The binder covered a surface made mostly of loops, with a few short stretches of strand, where hydrophobic side chains lay among charged ones. That surface belonged to a Lactococcus protein containing a Phage-Barnase-EndoU-ColicinE5/D-RelE like nuclease 4 domain.

Target sequence, possibly a single domain of the protein: MEYDLEFLKNFDGNILPSLINISDLVNVTEKHVSQFRYFYSSDKSEFPEIIIEFKNLHIPHLLGLSKDHHLNLSTYQAREIINNLKRDWNLEYLKSSDEQWFAENKDKLVGVLLLYQLLHVQNCRVLTPLYIINSNFGRRFKRDNVYFIILRSTNNKEYTIELAPMKNHDNVFIPKSLKINDTHVHKCSEISLTFLRSERIKYDKKRGKGRK

Starting design, a 63-residue minibinder with a helix and four strands: MSDEELEEIAREVAAGFGIFRPSLRIERHPEFSKVFVQDRDDPDRQLLVIIHDSGEVSVHEMV

A model of the two together, with the target as the first chain:
């Protein structure tokens, strides 16, 4: 396997997307990055402690492979995409199958290799949208699907993950998107988010329900 | 700010998202309140509304 944990910890974004081994990228991400909960303290009073939950099913979405319904994704479908990325879906295949995806999303391969550093807030800035508008008090509220943004600037590019609150939870967030050179970060305020620890997500597949 | 005022703000916000029958849960804190909004007609559709004592409001679609 071309990529390992030490690679993820020290990677500086200096690779052409065409040179990325997609199978090794997915394997190292599954081994060391996804299927974890990441715990943080924050200086934002609304969320003094938060959890980011990153599951395997988020990998295809962050790569832009589920955005436009080219692939309808359940948890099963996300697993199928991951298996194909490990086996046959190299960059040439993805480009020939969807030139629009290639034009818009090839740099997300580099962004996924940076996820370890992003989730550990290693050499990163953390941002939150500024605009709060309340119509009842002479102010307008602003609709924003994103609460936290973690930004890694490297190799003359800015890589961001956008985090949105997870339904049915009070302080759990999930990755909503991965962006490169997103100019909207200039309209955000900087906050402090301190990585505390990570824990592997407990296996909750129904092994014991007598499928045999 | 009273529970009734918080609910009025949250219902106005929910209506802006097309949620006309919201279920609301209020979590009070010293300087702000969180209102968790769930659409009774589509329970997977949820909002987090943060209302500060100053009157500032932020709204976030939950995923």
């Amino acid at each position: 396997m071309e990529y390992d944990l030490e690679f993820l910890k020290n990677f500086d974004g200096n690779i052409l997307p065409s040179l990325i081994n997609i199978s090794d990228l997915v394997n190292v991400t599954e081994k060391h990055v996804s299927q974890f909960r990441y715990f943080y303290s924050s200086d934002k009073s609304e969320f003094p402690e938060i959890i980011i939950e990153f599951k395997n099913l988020h990998i295809p979405h962050l790569l832009g492979l589920s955005k436009d319904h080219h692939l309808n994704l359940s948890t099963y479908q996300a697993r199928e995409i991951i298996n194909n990325l490990k086996r046959d879906w190299n960059l040439e295949y993805l480009k020939s199958s969807d030139e629009q995806w290639f034009a818009e999303n090839k740099d997300k391969l580099v962004g996924v290799l940076l996820l370890y550093q992003l989730l550990h807030v290693q050499n990163c800035r953390v941002l939150t949208p500024l605009y709060i508008i309340n119509s009842n008090f002479g102010r307008r509220f602003k609709r924003d699907n994103v609460y936290f943004i973690i930004l890694r600037s490297t190799n003359n590019k800015e890589y961001t993950i956008e985090l949105a609150p997870m339904k049915n939870h009070d302080n759990v967030f999930i990755p909503k998107s991965l962006k490169i050179n997103d100019t909207h970060v200039h309209k955000c305020s900087e906050i402090s988010l301190t990585f505390l620890r990570s824990e592997r997500i407990k296996y909750d597949k129904k092994r014991g329900k007598g499928r045999k | 700010m009273s529970d009734e005022e918080l609910e009025e703000i949250a219902r106005e916000v929910a209506a802006g998202f097309g949620i006309f029958r919201p279920s609301l849960r209020i979590e009070r804190h010293p300087e702000f309140s969180k209102v968790f909004v769930q659409d009774r007609d589509d329970p997977d559709r949820q909002l987090l509304v943060i209302i500060h004592d100053s009157g500032e409001v932020s709204v976030h679609e939950m995923v």

All structures and changes in binding described here were computed, and none was measured. Each variant was made from the working design, the best binder up to that point, and compared with it.

## Variant 1: positions 48 and 58

The binder's edits were L to V at position 48 and S to R at position 58. L48, in strand 3, rested against target F47, while S58, in strand 4, had no lasting contact. The pair was computed to be strongly unfavorable. No reliable bound structure emerged, and the effects of the two edits could not be separated.

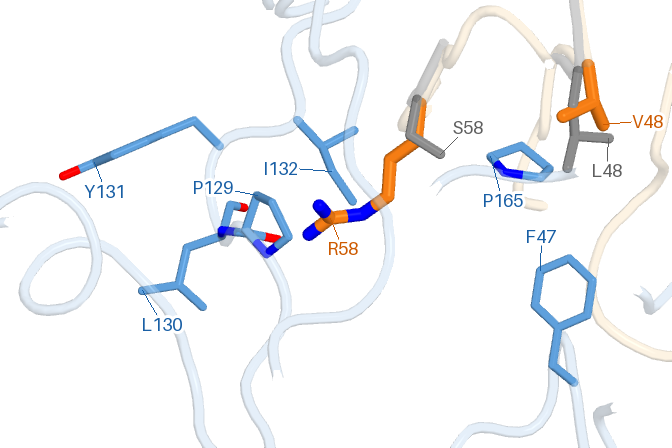
L to V at position 48 and S to R at position 58, overlaid on the earlier pose near target F47 and Y131, with old side chains gray, new ones orange and target residues blue. Dashes in these pictures mark polar contacts in a single prediction; only those that persist from model to model count as bonds in the text.

## Variant 2: positions 48, 59 and 60

L to V at position 48 returned with V to P at position 59 and H to R at position 60. In strand 4, V59 touched target F141 and H60 touched target Y147 and P165, and both hydrogen-bonded to the backbone of target D144. By the model, this variant was far less likely to bind, and its placement was uncertain. Proline lacks a backbone NH and may have disrupted strand pairing, though it was not tested alone.

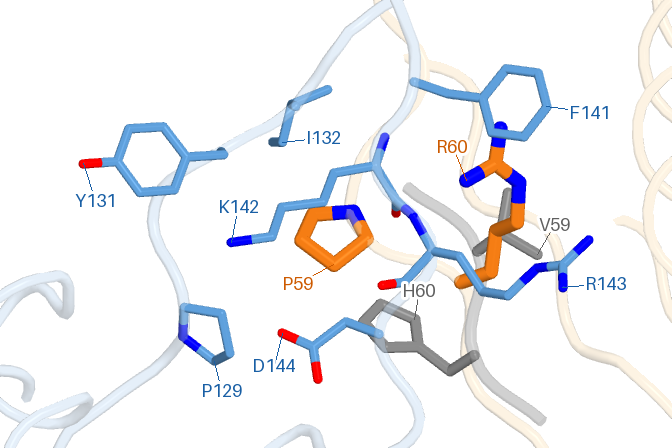
V to P at position 59 and H to R at position 60, overlaid on the earlier pose near target Y131, F141 and D144.

## Variant 3: positions 34, 46 and 50

This variant combined K to Y at position 34, Q to H at position 46 and I to Y at position 50. From the binder's sheet, K34 contacted target E46 and F47, Q46 reached target K167 and N168, and I50 met target E46 and Y147. The edits were predicted to diminish binding sharply, leaving no dependable complex. Two bulky tyrosines may have crowded the area around target E46.

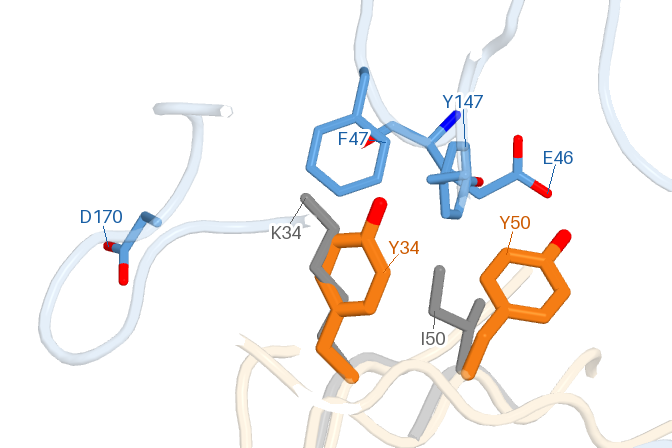
K to Y at position 34 and I to Y at position 50, overlaid on the earlier pose near target E46, F47 and Y147.

## Variant 4: position 62

The only edit was M to I at position 62, in the binder's tail, where methionine lay along target P165, M166 and K167. It was computed to be highly unfavorable, and the binder could not be placed with confidence. Isoleucine is also hydrophobic, but it branches near the backbone and probably could not follow the surface as flexible methionine did.

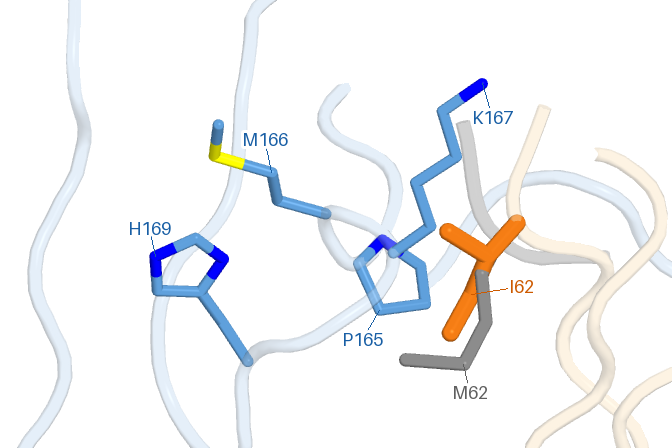
M to I at position 62, overlaid on the earlier pose near target P165, M166 and K167.

## Variant 5: positions 27 and 60

E to K at position 27 was paired with H to R at position 60. E27, in strand 1, sat near the like charge of target D170, and H60 contacted target D144, Y147 and P165. The pair was predicted to boost binding and entered the working design.

K27 formed a salt bridge with target D170. R60 lay against target Y131, N145 and Y147 and hydrogen-bonded to the backbone of target V146. Turning repulsion into attraction and gaining arginine's reach could both have helped.

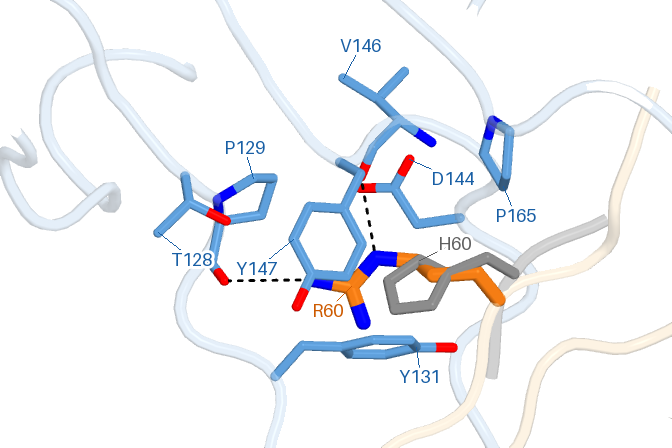
H to R at position 60, with target Y131, D144, V146 and Y147.

## Variant 6: positions 16, 45 and 52

Next came G to Y at position 16, R to K at position 45 and H to Y at position 52. G16, in the helix, only grazed target F141. In strand 3, R45 had no stable partner and H52 hydrogen-bonded to target E46. The combination was computed to be favorable, and all three edits were kept.

Y16 settled against target F141, Y52 retained the bond to target E46, and K45 stayed free. Binder V13 and D44 also gained contacts with target F137 and K167, respectively. Added aromatic packing was a plausible cause, though no edit could be credited alone.

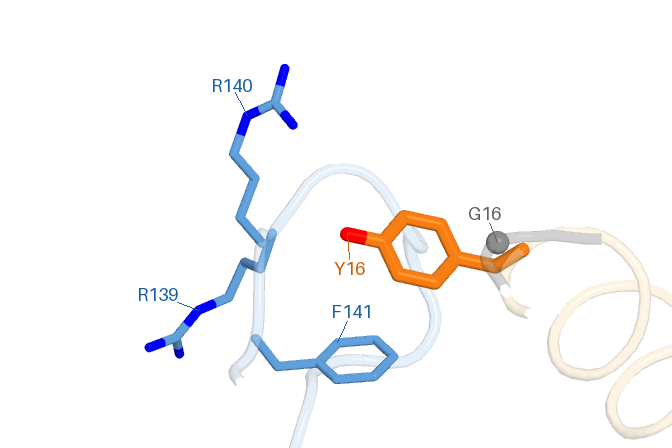
G to Y at position 16, with target R139, R140 and F141.

## Variant 7: position 16

Y to F at position 16 removed the hydroxyl from the ring touching target F141. Predicted binding was essentially unchanged, so the working design kept tyrosine. F16 made the same contact, suggesting that the hydroxyl contributed little here.

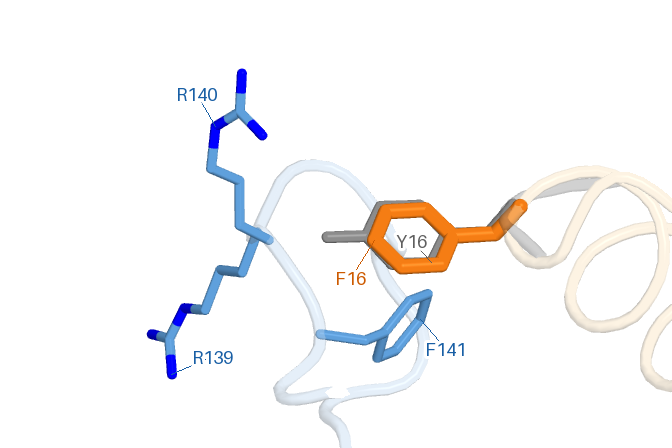
Y to F at position 16, with target R139, R140 and F141.

## Variant 8: positions 9 and 36

The edits were I to K at position 9 and F to K at position 36. I9, in the helix, did not engage the target, while F36, in strand 2, leaned on target D170. The model made this variant much less likely to bind.

K36 formed a salt bridge with target D170 and a hydrogen bond to the backbone of target H169, but binder R25 lost its own bridge to D170. The new lysine may merely have displaced an existing partner, and K9 may have unsettled the binder's fold.

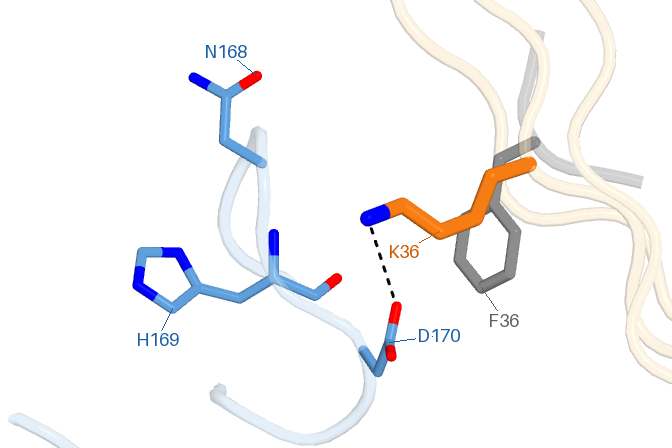
F to K at position 36, with target N168, H169 and D170.

## Variant 9: position 63

V to A at position 63 shortened the binder's terminal residue, which nestled among target L71, N145, A164 and I174 and made backbone hydrogen bonds with target P165 and K167. This was predicted to diminish binding greatly. Alanine kept the backbone bonds but packed only against I174, so it probably left the pocket underfilled.

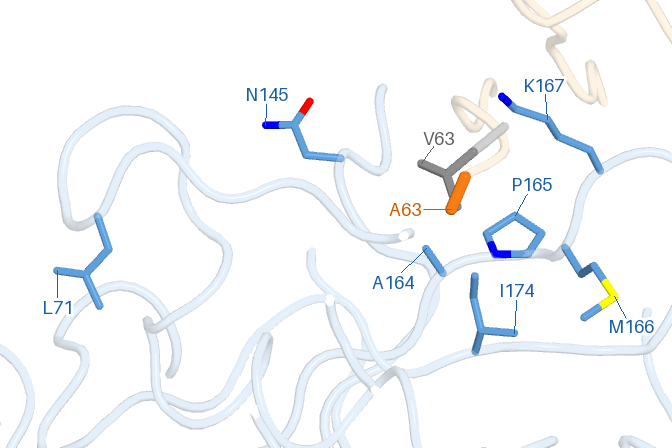
V to A at position 63, with target L71, N145, A164 and I174.

## Variant 10: position 63

V to Q at position 63 replaced the same pocket-filling valine with a longer, polar residue. The edit was computed to be very unfavorable. Glutamine preserved the backbone bonds but packed only against target A164, and contacts shifted elsewhere. Its amide likely suited the largely hydrophobic pocket poorly.

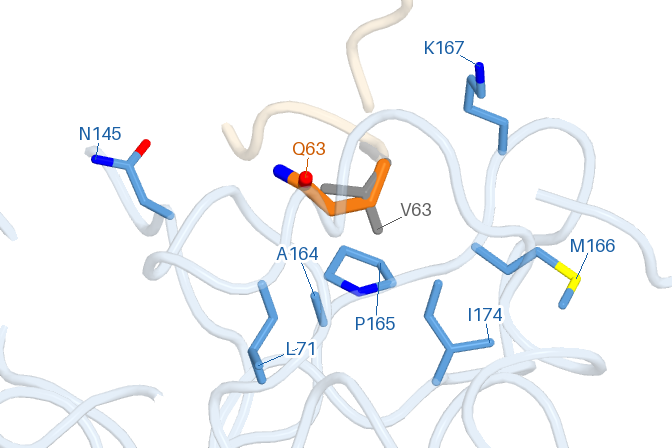
V to Q at position 63, with target L71, N145, A164 and I174.

## Variant 11: positions 45, 52 and 60

This variant carried K to R at position 45, Y to F at position 52 and R to H at position 60. K45 had no regular contact, Y52 hydrogen-bonded to target E46, and R60 bonded to the backbone of target P129 and V146. Binding became far less likely, by the model.

F52 lost the hydrogen bond, H60 bonded to the backbone of target D144 instead, and R45 remained unpartnered. Either of the first two changes could have been costly.

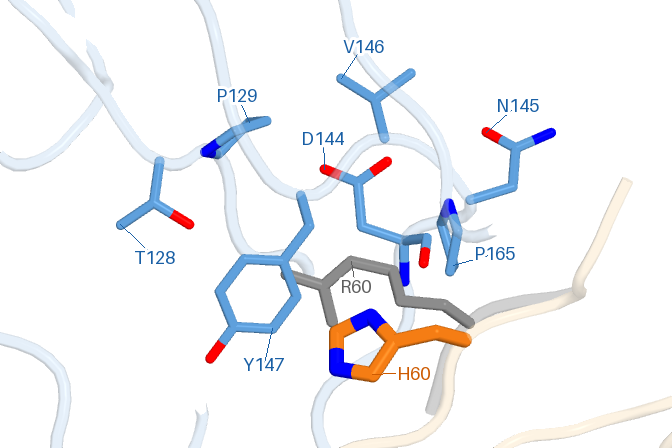
R to H at position 60, with target P129, D144, V146 and Y147.

## Variant 12: positions 13 and 63

V to W at position 13 accompanied V to W at position 63. V13 touched target F137 from the helix, and V63 occupied the pocket beside target A164. The pair was computed to be strongly unfavorable and gave no trustworthy complex. Tryptophan was probably too large for one or both sites.

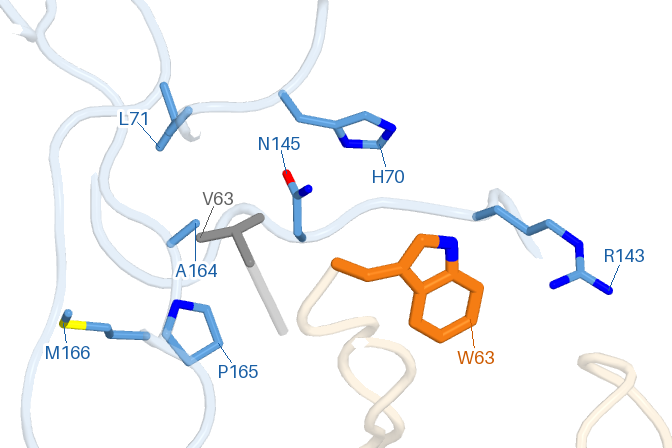
V to W at position 63, overlaid on the earlier pose near target L71, N145 and A164.

## Variant 13: position 52

Y to F at position 52 was now made alone, removing the hydroxyl from the tyrosine bonded to target E46. It was predicted to diminish binding steeply. The ring still touched E46, which pointed to the lost hydrogen bond as the cause. The same edit had been neutral at position 16, where tyrosine only provided packing.

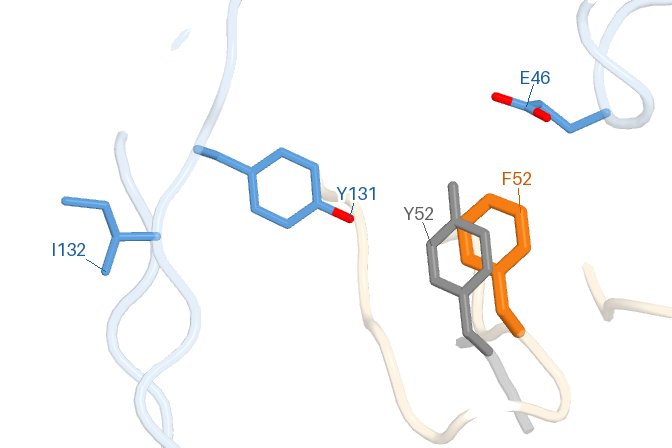
Y to F at position 52, with target E46, Y131 and I132.

## Variant 14: positions 16 and 63

Y to F at position 16, beside target F141, was combined with V to W at position 63, in the pocket by target A164. By the model, the result was much less likely to bind, with no well-defined bound arrangement. Since F16 alone had made little difference, the oversized tryptophan was the likely cause.

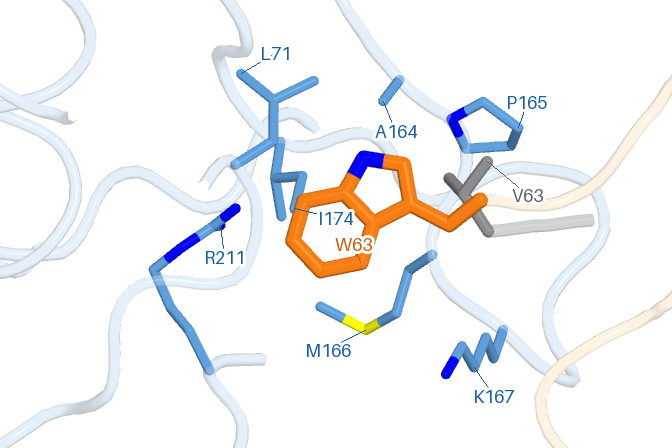
V to W at position 63, with target L71, A164 and I174.

## Variant 15: position 48

L to V at position 48 was tested by itself, at a leucine that now touched target F47 and Y147. The edit was computed to be highly unfavorable, and the binder's placement became unreliable. Valine was presumably too short to reach those rings, which may also have hurt variants 1 and 2.

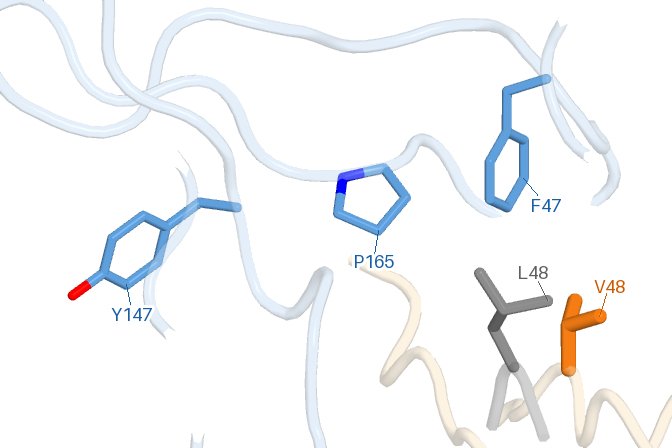
L to V at position 48, with target F47, Y147 and P165.

## Variant 16: position 61

E to R at position 61 reversed a charge in strand 4. E61 formed a salt bridge with target R143 and a backbone hydrogen bond with target D144. The reversal was predicted to boost binding and was carried forward.

R61 kept the backbone bond, made a salt bridge with D144 and lay against both D144 and target N145. This closer fit apparently outweighed the loss of the old bridge and of binder F17's contacts with target F141 and R143.

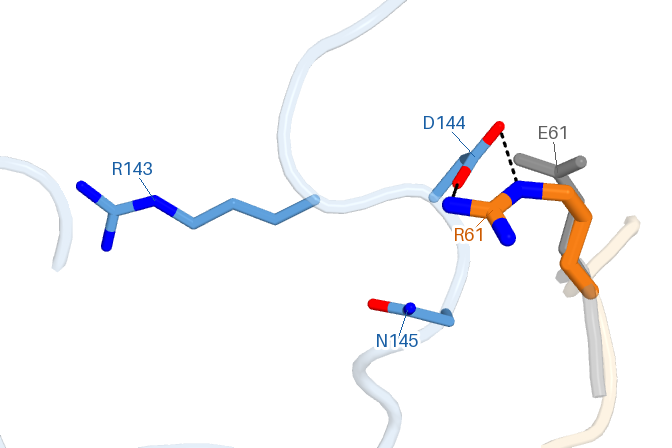
E to R at position 61, with target R143, D144 and N145.

## Variant 17: positions 46, 57 and 61

The edits were Q to M at position 46, V to K at position 57 and R to A at position 61. Q46 hydrogen-bonded to target N168, V57 paired with the backbone of target I133, and R61 bridged to target D144. Together they were computed to be very unfavorable, and no convincing complex formed. Methionine and alanine could not reproduce the polar side-chain bonds, a possible reason for the decline.

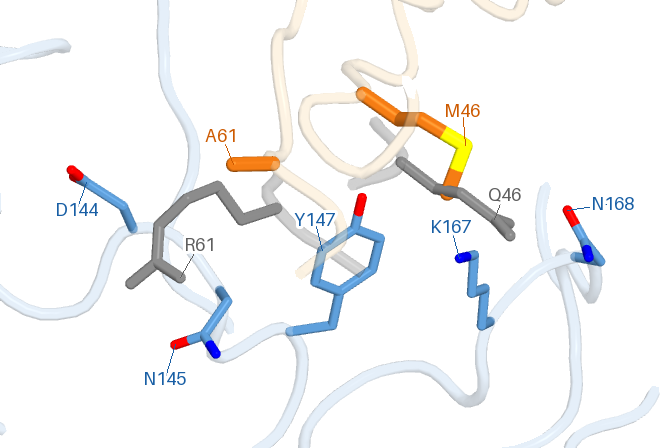
Q to M at position 46 and R to A at position 61, with target D144, N145, K167 and N168.

## What the predictions favored

The best design was variant 16, which the model found far more likely to bind than the starting design. It carried Y16, K27, K45, Y52, R60 and R61.

Final sequence: MSDEELEEIAREVAAYFGIFRPSLRIKRHPEFSKVFVQDRDDPDKQLLVIIYDSGEVSVRRMV

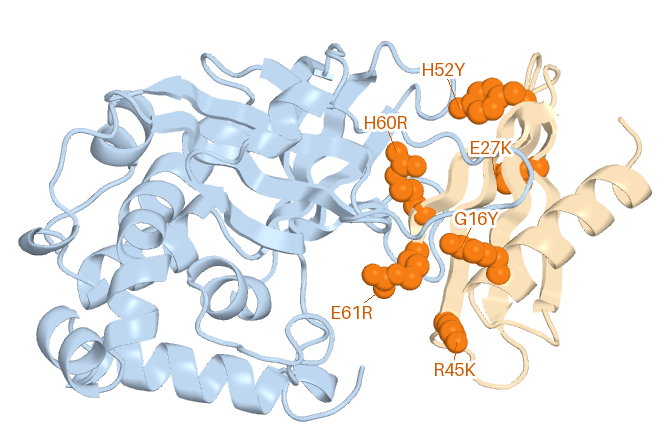
The final complex, with the target pale blue, the binder pale orange and side chains that differ from the start as orange spheres.

The predictions favored a binder whose last strand and tail paired with the target's backbone, supported by closely fitted hydrophobic side chains. These were leucine at 48 against target F47, methionine at 62 along target P165 to K167, and valine at 63 in the pocket lined by target L71, A164 and I174. At position 16, tyrosine and phenylalanine served about equally.

Among polar contacts, the model preferred a hydrogen-bond donor at 52 for target E46 and arginine at 61 for target D144. Lysine at 27, facing target D170, and arginine at 60, reaching the target's backbone, were favored as a pair.

The clearest things to avoid, by the model, were valine at 48, isoleucine at 62, phenylalanine at 52, and a smaller, polar or much larger residue at 63. Proline at 59, lysines at 9 and 36, tyrosines at 34 and 50, and replacements for Q46 appeared only in unfavorable combinations, so the evidence against each was weaker.